Designing a nanobody against a Lysobacter HPF/RaiA family protein

The target, an HPF/RaiA family ribosome-associated protein from Lysobacter: MRIEINHDKNIQFDESVERHVRQTLDNTLARFADQVTRVEVHLHDKNAERRGANDRQCLLEAKVEGRPPLAVSDDADSIGAAITGAAKKLQRRLDTDLGRLH

The starting nanobody, numbered sequentially along its chain: EVQLVESGGGLVEAGGSLRLSCVASGLTSSIIAMAWFRQVPGQEREFVSHIILIGGSTYYADSVKGRFTISRDNAKNAMYLQMNELKPDDTAVYYCAAVNPGSGYLTDEDKYDFWGQGTQVTVSS

This is the structural model for those sequences.
Amino acid sequence: MRIEINHDKNIQFDESVERHVRQTLDNTLARFADQVTRVEVHLHDKNAERRGANDRQCLLEAKVEGRPPLAVSDDADSIGAAITGAAKKLQRRLDTDLGRLH
Amino acid sequence: EVQLVESGGGLVEAGGSLRLSCVASGLTSSIIAMAWFRQVPGQEREFVSHIILIGGSTYYADSVKGRFTISRDNAKNAMYLQMNELKPDDTAVYYCAAVNPGSGYLTDEDKYDFWGQGTQVTVSS
Repeated sequence: MRIEINHDKNIQFDESVERHVRQTLDNTLARFADQVTRVEVHLHDKNAERRGANDRQCLLEAKVEGRPPLAVSDDADSIGAAITGAAKKLQRRLDTDLGRLH
Repeated sequence: EVQLVESGGGLVEAGGSLRLSCVASGLTSSIIAMAWFRQVPGQEREFVSHIILIGGSTYYADSVKGRFTISRDNAKNAMYLQMNELKPDDTAVYYCAAVNPGSGYLTDEDKYDFWGQGTQVTVSS
């Protein structure tokens, strides 16, 4: 499973954040590794244009064999929480779409 | 409030090209994707292409892949569809659409919250 990470300029992105993203996705999506070929991660900081809670956003776009791309997103107070929330949403949707074949 | 206005439709001979434009106003930073759909009268809307606003990732329906190119100009808040090698089967009303955050397939019309009025494309043989 390939992971590509994109972020806007307002995100402080370092090796620790990259490792967290990769570990979270690898752990959360482990049982779909044979079917999900690529996950694109898009990190956005809404703070520069807005006030309010949950101003960090993570969008995941998953390339699934034999299916159109699946997109999920989550907003949270931190990048770490947004990544975790989006990964869980993606896992739940993949369970629904792929797991019912069991 | 998000408003989407399409333009650039018209009559063109088979094998020709057109470029559709979608000018957006009121876009918020929470909108994640924009798309083109098309509809022949009496049929459901058919997905054509989408673009993810952060990072610019694109996806195309198989029927247009290699002939159509979606792009965006952030400075003008505009999205474009370059349509090459047009066929009579491409005749339809083309709609611009946008979506707020959520989960699902961006190829599904039900996923999109905001729609333009449509622009007619007619390809003659």

All structures and outcomes here are a structural model's predictions, plausible but untested by experiment.

Step 1. T58Q changes a CDR2 threonine that only grazes the target's Lys63. Predicted binding is about the same, so the starting design remains the running best. Gln58 finds no lasting partner, suggesting that this position lies outside the working interface.

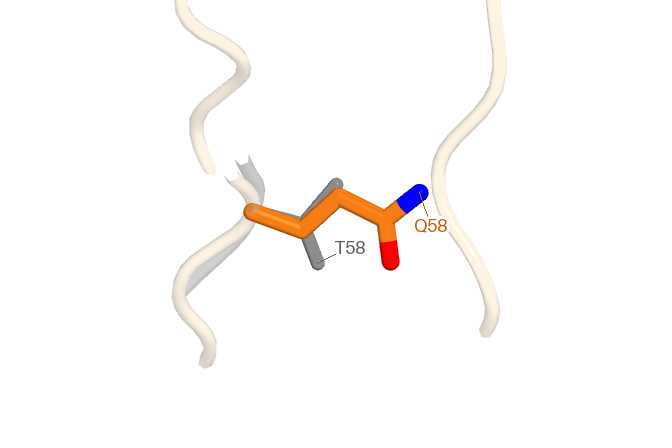
T58Q, with no target residue near enough to draw; close-ups show the old side chain in gray, the new in orange and target residues in blue. Throughout, dashed lines are the polar contacts of just the one model drawn; some don't hold up in repeat predictions, and the text doesn't count them.

Step 2. I32M and L53R come together. In CDR1, Ile32 rests on the target's Leu59, while Leu53 in CDR2 has no consistent contact. Predicted binding is stronger, and both mutations enter the running best. Met32 reaches the target's Gln57 as well as Leu59, and Arg53 brushes His44. The longer, flexible side chains may reach more of the target's strands, but neither can be credited alone.

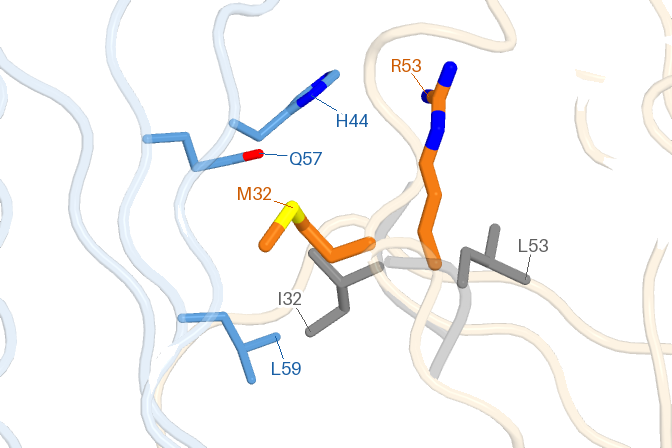
I32M and L53R beside the target's His44, Gln57 and Leu59.

Step 3. M32Y replaces the methionine lying against the target's Gln57 and Leu59. With it, Y105N replaces a CDR3 tyrosine that covers the target's Pro68, Pro69 and Leu70 and hydrogen-bonds to Asp97. The pair makes predicted binding far weaker and is dropped. No reliable pose emerges. Asparagine is probably too short to do the tyrosine's work, though a bulky ring at 32 could also be responsible.

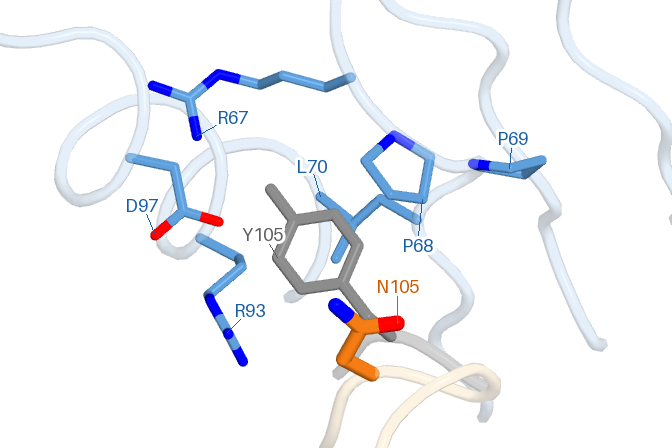
Y105N laid onto the earlier design's pose, near the target's Pro68, Pro69, Leu70 and Asp97.

Step 4. Y59R removes a CDR2 ring that sits on the target's Pro69, and G104N alters a CDR3 glycine whose backbone hydrogen-bonds to that of the target's Ala71. Predicted binding becomes much weaker, and neither is kept. The variant cannot be placed with confidence. Rings pack well on proline and glycine suits close backbone pairing, so either loss could matter.

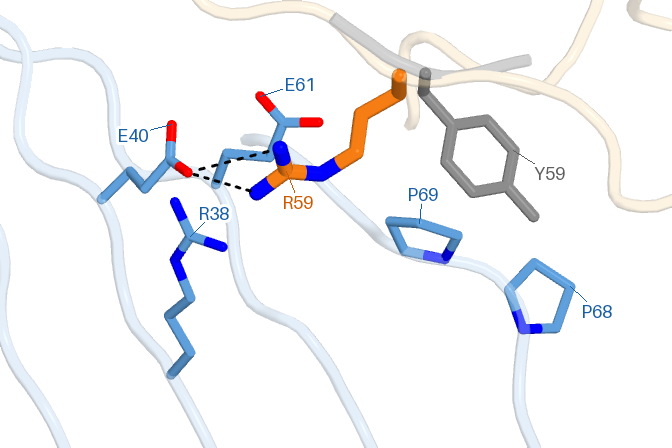
Y59R with the target's Arg38, Glu40, Glu61, Pro68 and Pro69.

Step 5. Y105F keeps the ring lying on the target's Pro68, Pro69 and Leu70 but removes the hydroxyl that bonds to Asp97. The result is weaker predicted binding, and the tyrosine stays. The pose becomes uncertain. Since only one oxygen is missing, the hydrogen bond probably helps anchor CDR3.

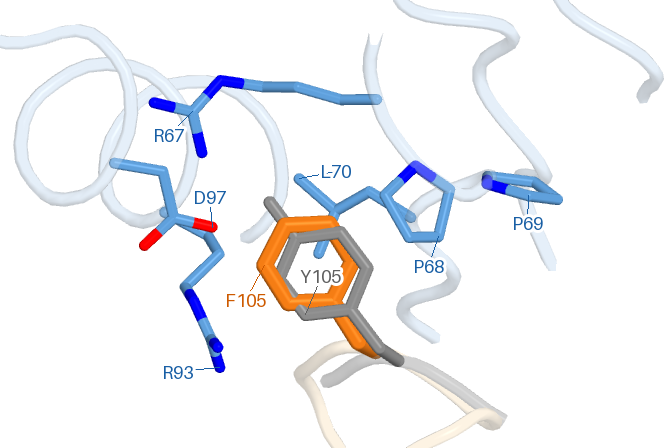
Y105F near the target's Pro68, Pro69, Leu70 and Asp97.

Step 6. I52E puts a charge where CDR2 packs against the target's His42 and Leu59, while N100T changes a CDR3 residue without a regular contact. Predicted binding is far weaker, so both are discarded. There is no dependable pose to inspect. A carboxylate would likely be costly against leucine and near the target's Glu61, but an effect of Thr100 on loop shape cannot be excluded.

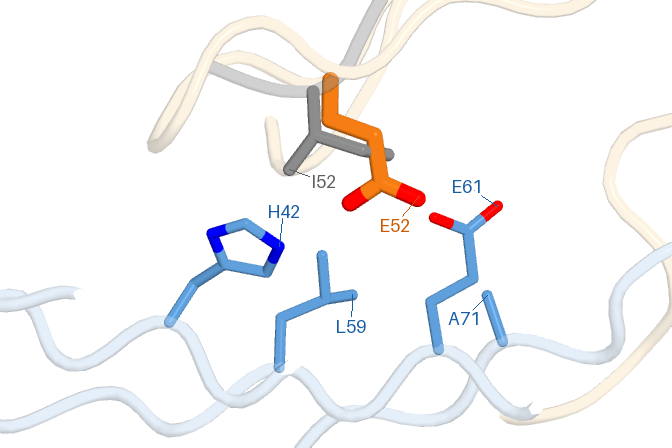
I52E among the target's His42, Leu59, Glu61 and Ala71.

Step 7. I54V trims one carbon from a CDR2 residue that touches the target's Asn6, His7, His42 and His44, and whose backbone hydrogen-bonds to His42. Predicted binding is far stronger, and this becomes the running best. Val54 keeps those contacts and adds the target's Leu43. Elsewhere, the binder's Met32 meets His42, its Arg53 packs against His44, and its Ser29 gains a backbone hydrogen bond to His44. The smaller side chain seems to let both loops settle closer to this strand.

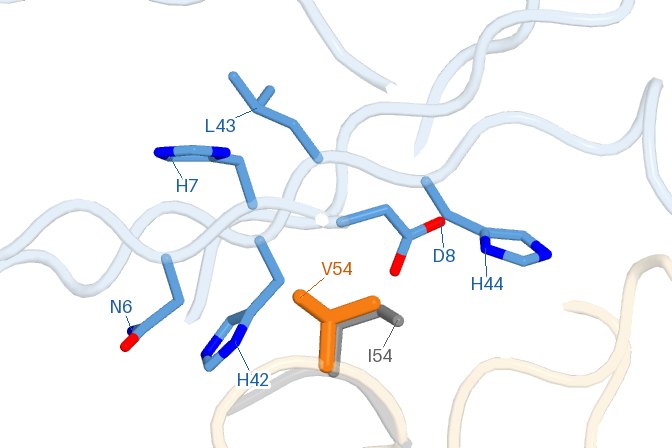
I54V with the target's Asn6, His7, His42, Leu43 and His44.

Step 8. Y105F is now tried in the Val54 background, where the tyrosine touches the target's Arg67 through Leu70 and still bonds to Asp97. This time predicted binding is much weaker, and the mutation is set aside. Again no trustworthy pose results, so a better fit in CDR2 apparently cannot replace the hydroxyl.

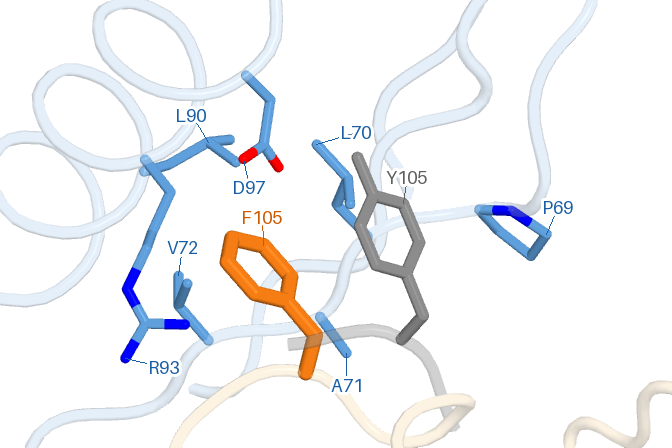
Y105F near the target's Pro69, Leu70, Arg93 and Asp97.

Step 9. S29E and G55D add two acidic side chains. Ser29 in CDR1 touches the target's Lys46 and Glu49 and makes backbone hydrogen bonds to His44 and Glu49; Gly55 in CDR2 skims the target's Asn6 and His42. Far weaker predicted binding leaves the running best unchanged. The pose is unresolved. The binder's Glu29 might repel the target's Glu49, or Asp55 might strain a turn suited to glycine.

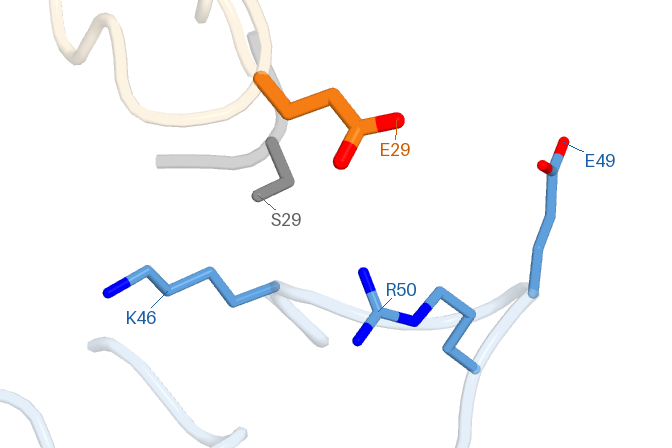
S29E beside the target's Lys46, Glu49 and Arg50.

Step 10. V54L enlarges the valine nestled against the target's Asn6, His7 and His42 through His44. S103A changes a CDR3 serine whose backbone bonds to the target's Arg93. Predicted binding is weaker, and the pair is not retained. Ala103 keeps that bond and touches the target's Val72, but Leu54 loses Asn6 and His44, and the binder's Arg53 also leaves His44. This fits a preference for a compact residue at 54, although the mutations are not separated.

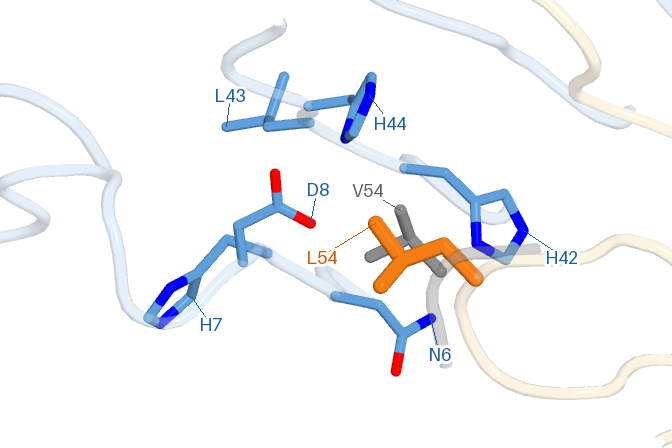
V54L with the target's Asn6, His7, His42, Leu43 and His44.

Step 11. R53Y replaces an arginine that now lies against the target's His44 and forms a salt bridge with Glu49. Predicted binding turns out far weaker, so arginine remains. Tyr53 holds no contact, and the binder's Met32 loses the target's His42, His44 and Gln57. A neutral ring cannot supply the salt bridge and may also unsettle neighboring CDR1.

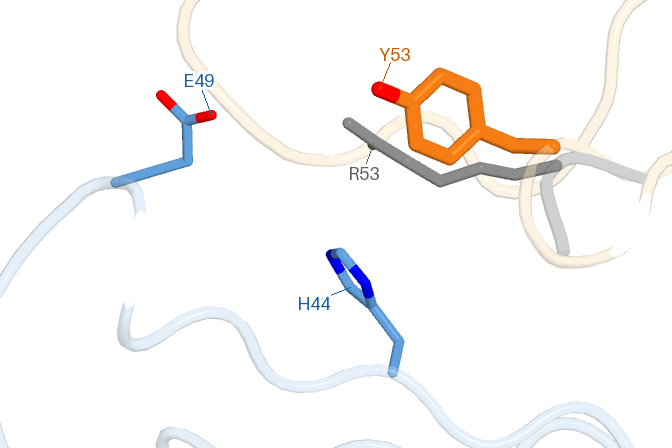
R53Y near the target's His44 and Glu49.

Step 12. P101G changes a CDR3 proline that rests on the target's Leu59 and makes a backbone hydrogen bond to Ser73. Predicted binding is essentially unchanged, and the running best keeps proline. Gly101 only grazes the target, but the binder's Asn100 and Gly102 gain backbone hydrogen bonds to its Gln57 and Ser73, respectively. These may offset packing lost at 101, Met32 and Tyr105.

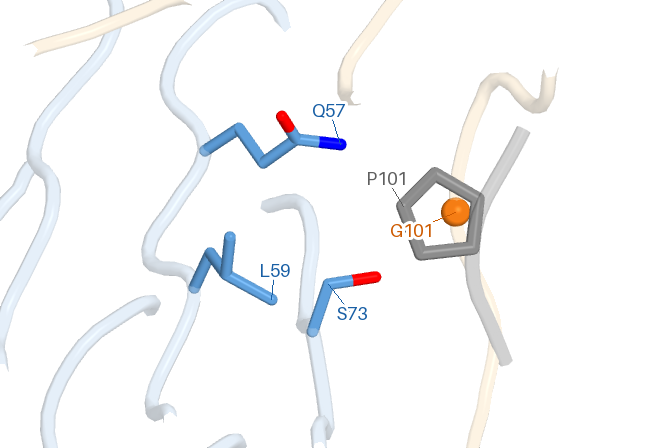
P101G beside the target's Gln57, Leu59 and Ser73.

Step 13. Y59D alone replaces the ring that covers the target's Pro69. With predicted binding much weaker, it is not adopted. Asp59 scarcely reaches that proline, and the binder's Tyr105 loses the target's Arg67. As step 4 also suggests, a charged side chain seems a poor substitute for an aromatic face here.

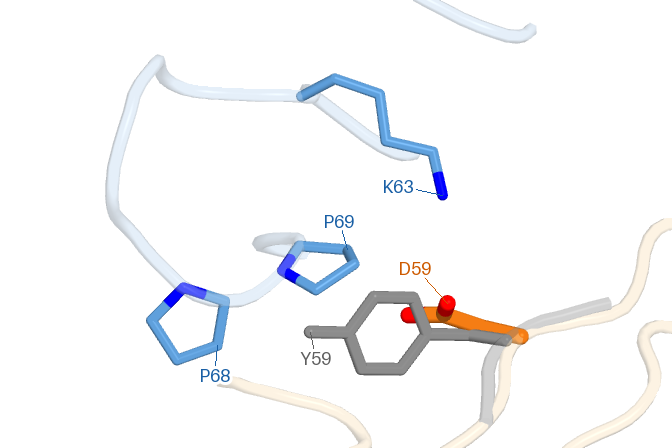
Y59D near the target's Lys63, Pro68 and Pro69.

Step 14. R53W puts tryptophan in place of the arginine that engages the target's His44 and Glu49. Predicted binding is far weaker, and the running best stands. Trp53 has no stable partner, while the binder's Ser29 and Met32 both lose the target's His44. Two aromatic replacements now point to the value of arginine's flexibility, its charge, or both.

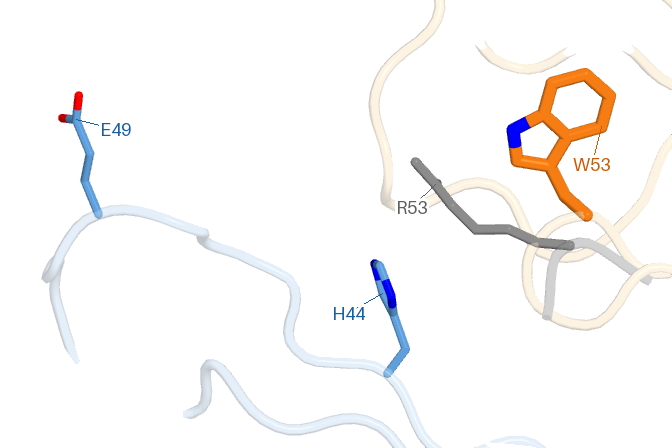
R53W near the target's His44 and Glu49.

Step 15. Y105Q offers a polar amide in place of the tyrosine spanning the target's Arg67 through Leu70 and bonding to Asp97. Weaker predicted binding follows, and tyrosine is retained. Gln105 touches only the target's Pro68 and Leu70, with no bond to Asp97. Taken with the phenylalanine results, this implies that the site needs both a ring and a well-placed hydrogen-bond donor.

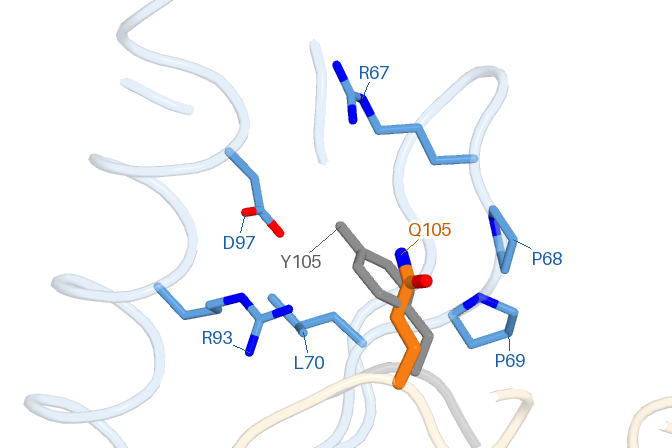
Y105Q with the target's Arg67, Pro68, Pro69, Leu70 and Asp97.

Step 16. H50A removes a CDR2 histidine that hydrogen-bonds to the target's Glu61. Predicted binding is much weaker, so histidine stays. No convincing pose remains. The lost bond may contribute, as may the gap that alanine leaves at the base of the loop.

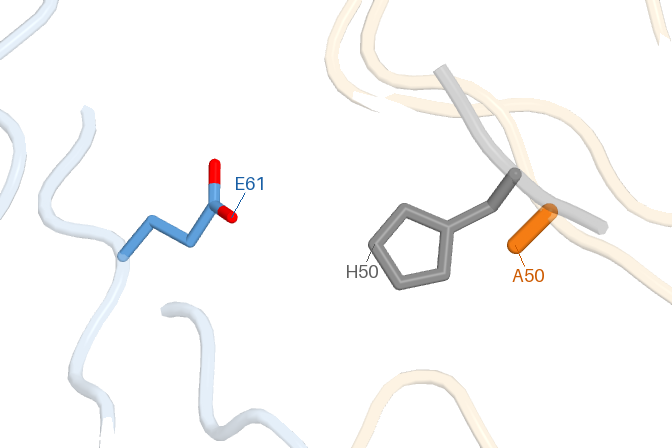
H50A beside the target's Glu61.

Step 17. P101S replaces the proline contacting the target's Leu59 and Ser73 with a small polar residue. Predicted binding is stronger, giving a new running best. Ser101 itself only brushes the target's Gln57 and Ser73, but the binder's Asn100 and Gly102 gain backbone bonds to them, and its Tyr59 adds Pro68. The binder's Met32 loses some packing and its His50 loses the bond to Glu61, so histidine may matter more for its bulk. Glycine at 101 gives similar contacts, which therefore do not explain the gain; serine may simply leave the loop less floppy.

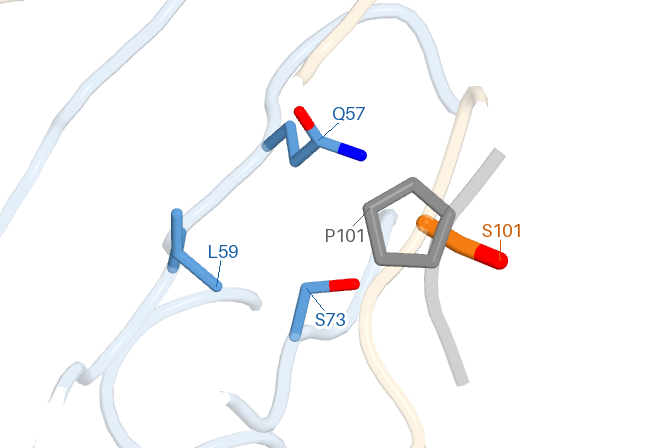
P101S beside the target's Gln57, Leu59 and Ser73.

The best design overall carries I32M, L53R, I54V and P101S. It has a confidently modelled interface and far stronger predicted binding than the start.

Its sequence: EVQLVESGGGLVEAGGSLRLSCVASGLTSSIMAMAWFRQVPGQEREFVSHIIRVGGSTYYADSVKGRFTISRDNAKNAMYLQMNELKPDDTAVYYCAAVNSGSGYLTDEDKYDFWGQGTQVTVSS

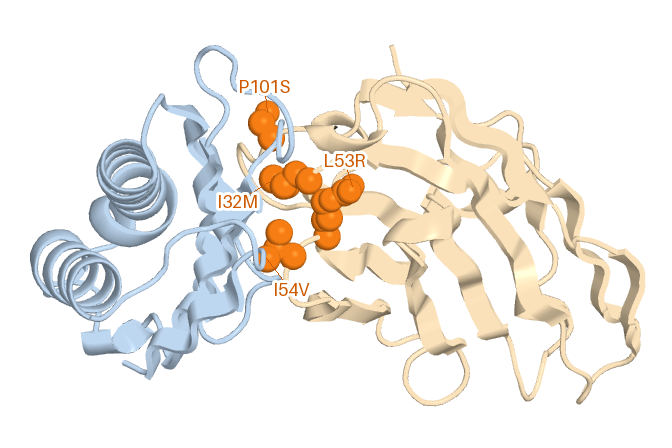
The final complex, with the target in pale blue, the binder in pale orange and side chains that differ from the start as orange spheres.

For this target, the predictions favor a binder that holds two regions. Around the target's His42, His44 and Leu59, they favor compact valine at binder position 54 and arginine at 53, alongside nonpolar Ile52 and Met32, with His50 retained. Around the target's Pro68 through Ser73, they favor tyrosine at binder position 59 to cover the prolines, and tyrosine at 105 to combine packing with a hydrogen bond to Asp97. Between them, serine at 101 suits a CDR3 whose residues 102 to 104 pair backbone to backbone with the target's Ala71 and Ser73.

The predictions argue against aromatics at binder position 53, aspartate at 59, alanine at 50, and losing either the ring or the hydroxyl at 105. Acids at 29, 52 or 55, tyrosine at 32, leucine at 54 and asparagine at 104 are also suspect, though each is tested only alongside another mutation.